Q: The target is a DUF1905 domain-containing protein from an Acidimicrobiia bacterium: MTDRDGGAGYSFSGRLFQTETEAAWVFVGLPAEAADEIAEATTPGRGFGSIRVTARIGSTEWQTSLFPSREFGTYLLPIKRAVRERERIDTGESADVWICLIEQ

The starting antibody Fv, numbered sequentially along each chain, is: VH: EVKLLESGGGLVQPGGSLKLSCAASGFTFSLYLMNWVRQAPGKGLEWIGEIRADGSKTNYTPSLKDKFIISRDNAKNTLYLQMIKVRSEDTALYYCVRIAILPNALDSWGQGTLVTVSA VL: QAVVTQESALTTSPGETVTLTCRSSTGDSVRGYLVNWVQEKPDHLFTGLIGGTSNRLPGVPARFSGSLIGDKAALTITGAQTEDEAIYFCALVGRYDIVFGGGTKLTVL

Modelled complex:
């Protein structure tokens, strides 16, 4: 279950994966409920754009964007190689992720 | 090389039905969301709908929802469009289109198959 | 459905920079969408150019770029070539649908 605090932060657990067409990228998908809430807050109506966030796994925090995906029906969060190396996680493993929207 | 080849177009009478096929090769078809798009003579492009990679969900342009059924057979690498109770305004070239997962790009298009609806 | 507006026609010359634009005419900002650009050549030969508003697809020449300018999406061809004469469609990729613009006919001398 994802929780929202007064700072619009979201916590969740997700499995790291790669896609065939984006083999250089590793992603985690947001839970549908968090994705819907974020979408309504940032791109109401039919909008479907990327969204700037601060992300955290373990002790590592970085800024990136959530990318919407019609195939997965949610936002995908890219997990940079430097983050994966520092936190010692890789494709196929699950990670506890925190994200927070930043000024768009 | 990604290839998409539509077939099954032709003459059909108003009120009739027709099933179009799109044969896919050069990529792992079962990993990709697929689309149908049409272009009526002298007109622009109209998105008909999509089907998820595993076939579990379809979405359609709302005004076309009851006119078309999109399906796929991943064992045969084939996408389908069932046309129902066609009308003259359904005369068009029909395209099979792949969407890249990121950046959600309409990256590969077939050559189209022509459907002509006439009495 | 959103209505997506493009210039109907533009003329340029080889070597010139030309910018095609794409906007929603129903009040929505294109900034809330993923914008695609697609090239149509004779006979109905469609090729994807840009996805995700600014990401050039594999195999697309470097002279093509996508961007946002104000409330519009833009396709810029830097150093247009005669083979770039084509019709260019933008598409707004929304949450549940995709809406195409009417297309811009680009003439290169």
């Amino acid at each position: 279950m994802t929780d929202r605090d007064g700072g619009a932060g979201y916590s969740f657990s997700g499995r790291l994966f790669q896609t065939e067409t984006e083999a250089a990228w590793v992603f985690v998908g947001l839970p549908a409920e968090a994705a819907d809430e974020i979408a309504e807050a940032t791109t109401p109506g039919r909008g479907f754009g990327s969204i700037r966030v601060t992300a955290r796994i373990g002790s590592t925090e970085w800024q990136t964007s959530l990318f919407p995906s019609r195939e997965f029906g949610t936002y995908l969060l890219p997990i940079k190689r430097a983050v994966r190396e520092r936190e010692r996680i890789d494709t196929g493993e699950s990670a506890d992720v925190w994200i927070c929207l930043i000024e768009q | 090389e990604v290839k998409l080849l539509e077939s099954g177009g032709g003459l059909v009478q108003p009120g009739g039905s027709l099933k179009l096929s799109c044969a896919a090769s050069g990529f792992t078809f079962s990993l990709y969301l697929m689309n149908w798009v049409r272009q009526a003579p002298g007109k622009g492009l109209e998105w008909i709908g999509e089907i998820r990679a595993d076939g579990s969900k379809t979405n359609y342009t709302p005004s076309l929802k009851d006119k078309f059924i999109i399906s796929r057979d991943n064992a045969k690498n084939t996408l389908y469009l069932q046309m129902i109770k066609v009308r003259s305004e359904d005369t068009a070239l029909y395209y099979c289109v792949r969407i890249a997962i990121l950046p959600n790009a309409l990256d590969s298009w077939g050559q189209g198959t022509l459907v002509t609806v006439s009495a | 459905q959103a209505v997506v507006t493009q210039e109907s026609a533009l003329t340029t010359s080889p070597g010139e920079t030309v910018t095609l634009t794409c906007r929603s005419s129903t009040g929505d900002s294109v900034r809330g969408y993923l914008v695609n650009w697609v090239q149509e050549k004779p006979d109905h030969l469609f090729t994807g150019l840009i996805g995700g508003t600014s990401n050039r697809l594999p195999g697309v020449p470097a002279r093509f770029s996508g961007s946002l300018i104000g409330d519009k999406a833009a396709l810029t061809i830097t150093g247009a070539q005669t083979e770039d004469e084509a019709i260019y469609f933008c598409a707004l990729v929304g949450r549940y649908d995709i809406v195409f613009g009417g297309g811009t006919k680009l003439t290169v001398l």

A: Every structure and effect on binding here comes from computation, not experiment.

Q: What does light Y33K/L34K do?

A: It is predicted to be very damaging. In CDR-L1, Y33 rests against target R46 and G47, and L34 against target P68. With the lysines, no reliable binding mode emerges. Positive charge near target R46 may be unwelcome.

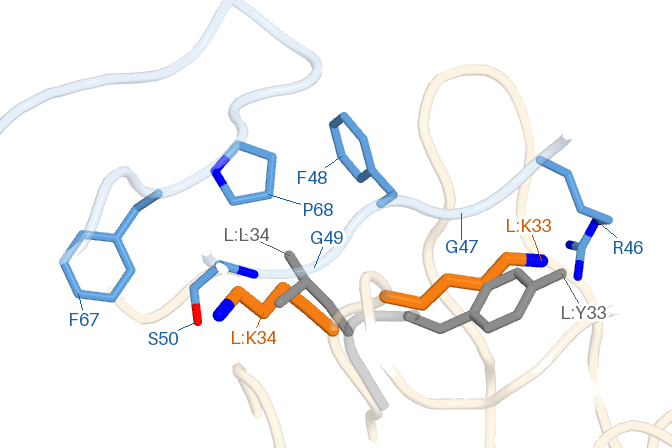
Light Y33K/L34K overlaid on the template's pose near target R46, G47 and P68, with old side chains gray, new ones orange and target residues blue. Dashes in these pictures mark polar contacts in a single prediction; some don't hold up in repeat predictions, and the text doesn't count them.

Q: And heavy Y32F with light L34F?

A: Predicted affinity falls sharply. Originally, heavy Y32 lies against target T21 and light L34 against target P68, but the variant cannot be placed reliably. Either the lost hydroxyl or the added bulk could be responsible.

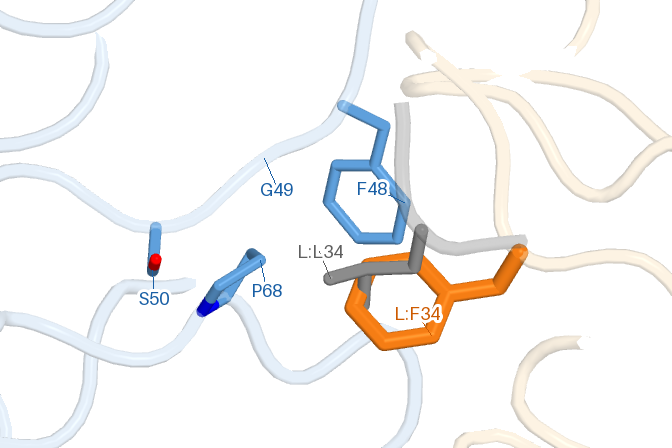
Light L34F beside target F48, G49 and P68.

Q: How does heavy T28F/E50L fare?

A: The modelled interface deteriorates badly. T28 hydrogen-bonds to target E20, and E50 forms a salt bridge with target R70. Hydrophobic replacements can do neither, which may explain why the pose becomes uncertain.

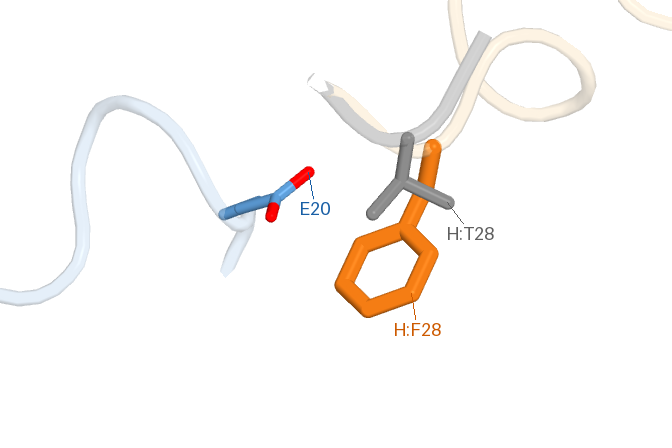
Heavy T28F overlaid on the template's pose near target E20.

Q: What about heavy A100K?

A: It is expected to be a weaker binder. This CDR-H3 alanine has no consistent target contact, and the lysine variant's placement is uncertain, so contacts offer no explanation.

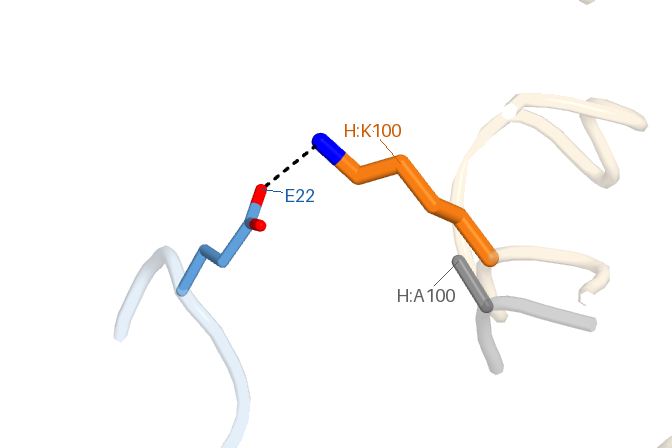
Heavy A100K near target E22.

Q: What happens with heavy I101N/N104D?

A: The pair is predicted to be tolerated, without gain. Position 101 trades packing on target T19 and F72 for a hydrogen bond to target S69. N104 bonds to the backbone of target P68 and R70, whereas D104 keeps only the R70 bond and packs against that residue. The exchanges seem to balance.

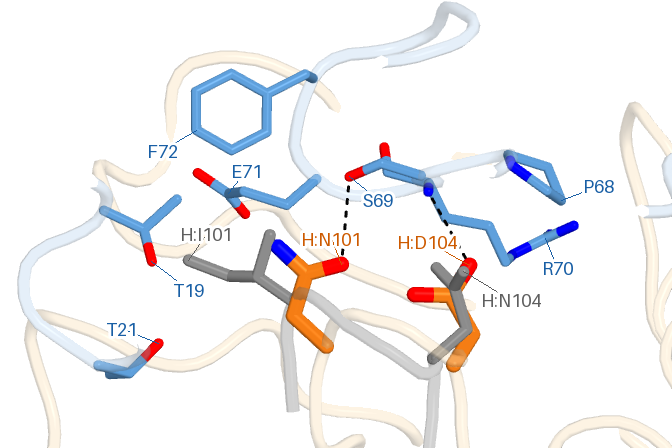
Heavy I101N/N104D among target T19, P68, S69, R70 and F72.

Q: And heavy N104D alone?

A: Predicted affinity holds about level. Aspartate again keeps the bond to target R70's backbone and loses the one to P68, as its side chain has no hydrogen to donate. Heavy T28 and light R95 and Y96 also lose hydrogen bonds, at little apparent cost. The starting design remains the template.

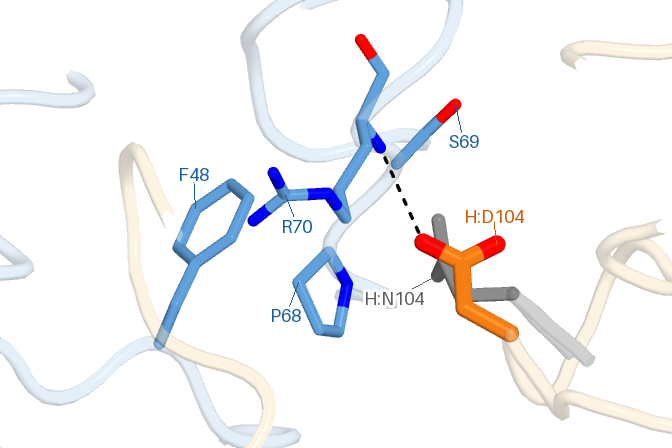
Heavy N104D beside target P68, S69 and R70.

Q: What comes of heavy L31E with light G32N?

A: The modelled interface is about as good as before. Heavy L31 packs on target E20, so glutamate brings like charges together. Light N32 keeps the glycine's backbone bond to target F48 but loses that to G49, while light R95 gains hydrogen bonds to target T43, G45 and G47. Gains may offset losses.

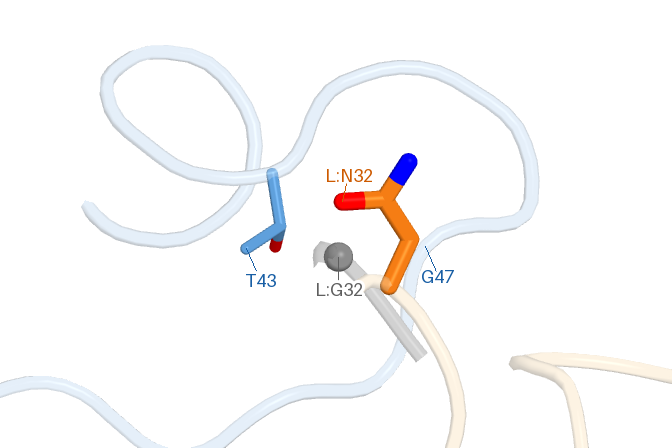
Light G32N near target T43 and G47.

Q: Suppose heavy N104D joins light G32N?

A: Together they are predicted to boost binding, and this becomes the template. Heavy D104 packs on target R70 and bonds to its backbone. Light N32 retains the backbone bonds to target F48 and G49 and adds packing on T43, which glycine has no side chain to provide. Since N104D alone is neutral, G32N appears to help, at least in its company.

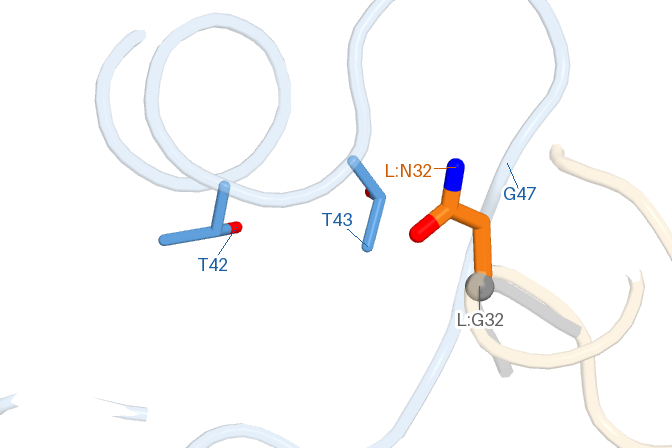
Light G32N beside target T42, T43 and G47.

Q: Does heavy T28G matter?

A: It is predicted to be tolerated, with no benefit. In this template T28 only grazes target E20, so glycine probably has little to lose.

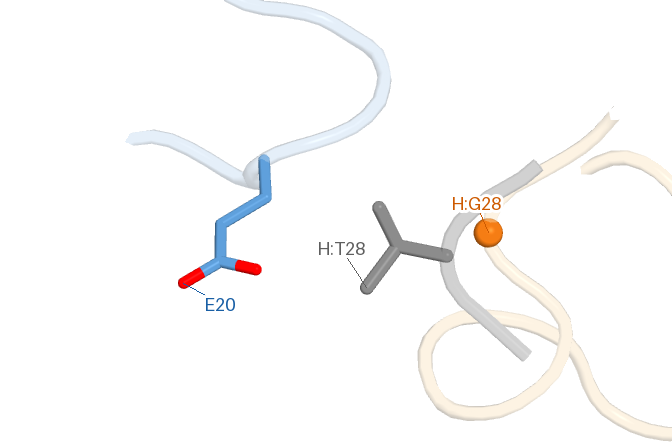
Heavy T28G near target E20.

Q: How about heavy L31E/I101V?

A: This trial is predicted to diminish binding. E31 still packs on target E20 but places negative charges side by side. I101 rests on target F72, which the shorter valine merely brushes. Both could contribute, though each position accepts a substitution in an earlier neutral pair.

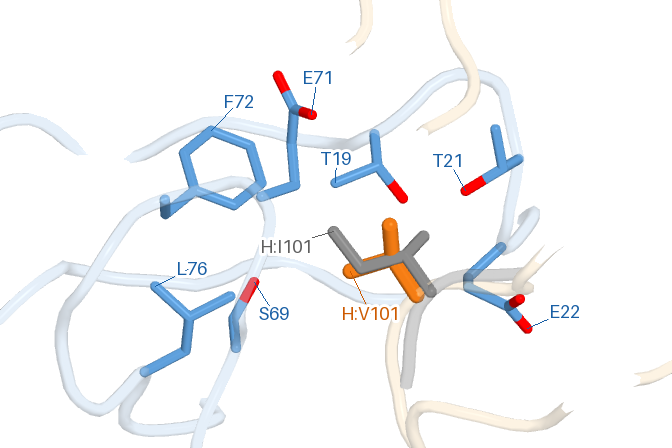
Heavy I101V near target T21, E71 and F72.

Q: What does heavy I99M do?

A: Predicted affinity rises, and the substitution enters the template. Isoleucine makes no lasting target contact from this CDR-H3 position, whereas methionine packs on target R70. Its longer, flexible side chain plausibly reaches the arginine's hydrocarbon stem.

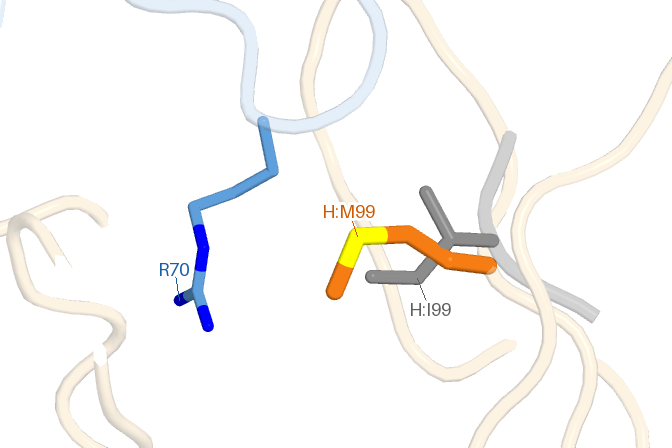
Heavy I99M beside target R70.

Q: And heavy Y32H with light R95W?

A: The result is expected to be a weaker binder. Heavy Y32 now hydrogen-bonds to target E20, which histidine scarcely reaches. Light W95 packs broadly on target F48, P68 and G73 through Y75, but gives up the arginine's salt bridge to target E40 and its backbone bonds with G45 and R46. Heavy M99 also leaves target R70. Extra packing apparently fails to repay these losses.

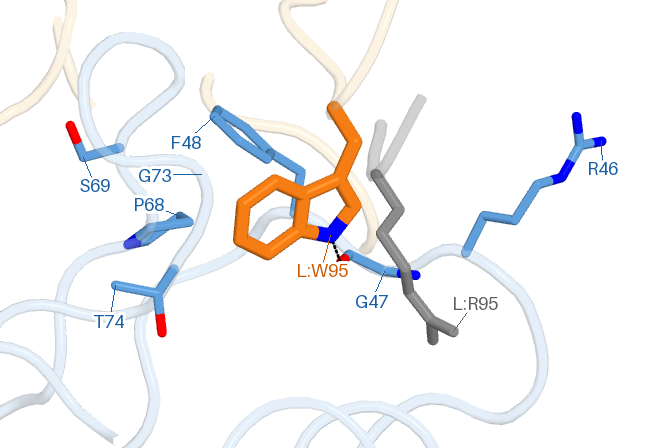
Light R95W among target R46, G47, F48, P68 and G73.

Q: What follows from heavy R52Q with light D97Q?

A: The modelled interface deteriorates severely. Heavy Q52 swaps packing on target E71 for hydrogen bonds to the backbone of R70 and E71. Light D97 has a salt bridge to target R46 and a backbone bond to R70, and Q97 keeps neither. Heavy M99 loses its contact too. Removing charges that complement the target is a likely cause, though the substitutions cannot be separated.

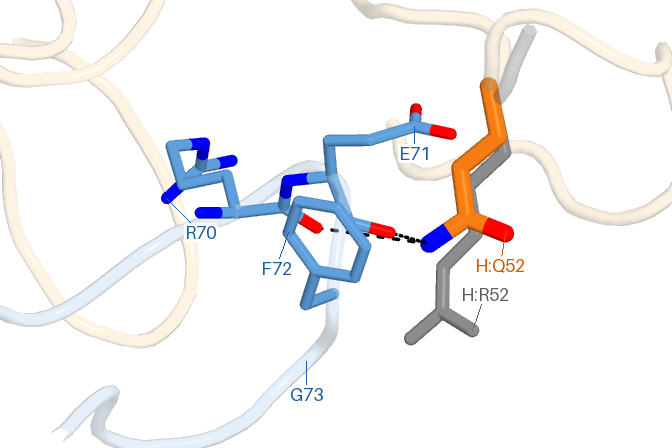
Heavy R52Q beside target R70, E71 and F72.

Q: What about heavy D104S?

A: It is predicted to be highly damaging. Aspartate packs on target R70 and bonds to its backbone, while serine hardly meets it. Since neutral asparagine also serves in the starting design, reach probably matters more than charge.

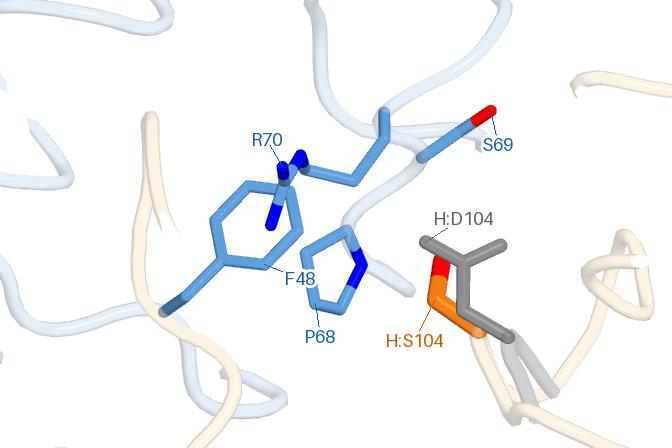
Heavy D104S near target P68, S69 and R70.

Q: And heavy A100K with light L34Q?

A: The pair is predicted to be advantageous and becomes the template. Heavy K100, like alanine, has no consistent target contact. Light Q34 packs on target P68 as leucine does, and light R95 loses its salt bridge to target E40, so contacts do not explain the gain. A100K alone is unfavorable on the starting design, so L34Q or the changed template may make the difference.

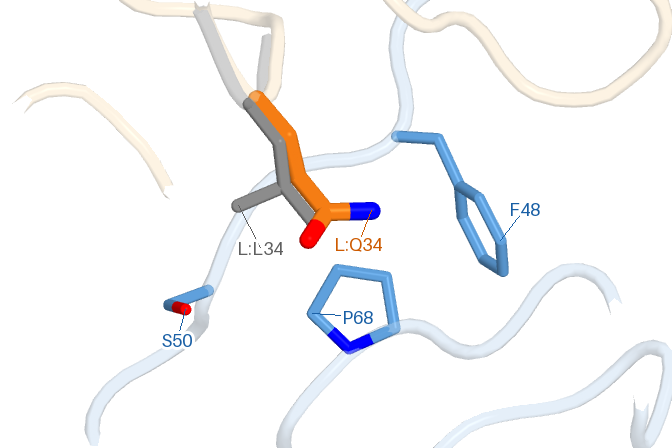
Light L34Q beside target F48, S50 and P68.

Q: Which design is best overall?

A: The one carrying heavy I99M/A100K/N104D and light G32N/L34Q, which has a confidently modelled interface and is expected to bind far better than the start: VH: EVKLLESGGGLVQPGGSLKLSCAASGFTFSLYLMNWVRQAPGKGLEWIGEIRADGSKTNYTPSLKDKFIISRDNAKNTLYLQMIKVRSEDTALYYCVRMKILPDALDSWGQGTLVTVSA VL: QAVVTQESALTTSPGETVTLTCRSSTGDSVRNYQVNWVQEKPDHLFTGLIGGTSNRLPGVPARFSGSLIGDKAALTITGAQTEDEAIYFCALVGRYDIVFGGGTKLTVL

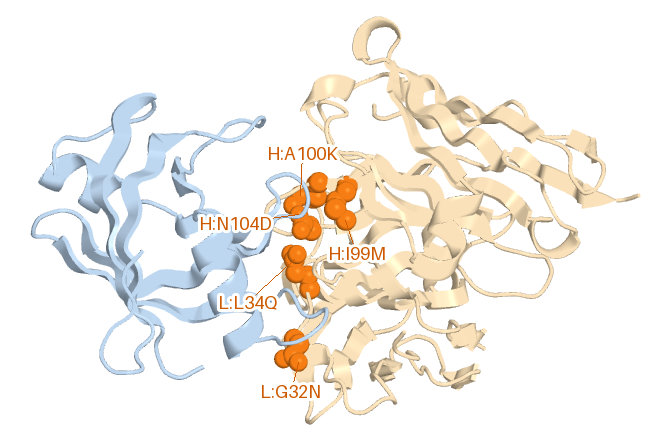
The final complex, with the target pale blue, the binder pale orange and substituted side chains as orange spheres.

Q: What does this target want from a binder?

A: The predictions favor surrounding target R70 with an acid at heavy 50, methionine at heavy 99, aspartate or asparagine at heavy 104, and backbone bonds from light G94, Y96 and D97. Target R46 through G49 are held by light N32, Y33, R95 and D97, whose acid pairs with R46. Heavy R52 meets target E71, light Q34 rests on target P68, and hydrophobic heavy L102 covers target F27, F67 and L76.

They disfavor shortening heavy 104 to serine. Less certainly, because the evidence comes from pairs, they argue against removing the charges at heavy 50 and 52 or light 95 and 97, replacing either chain's contacting CDR1 tyrosine, and putting lysine or phenylalanine at light 34.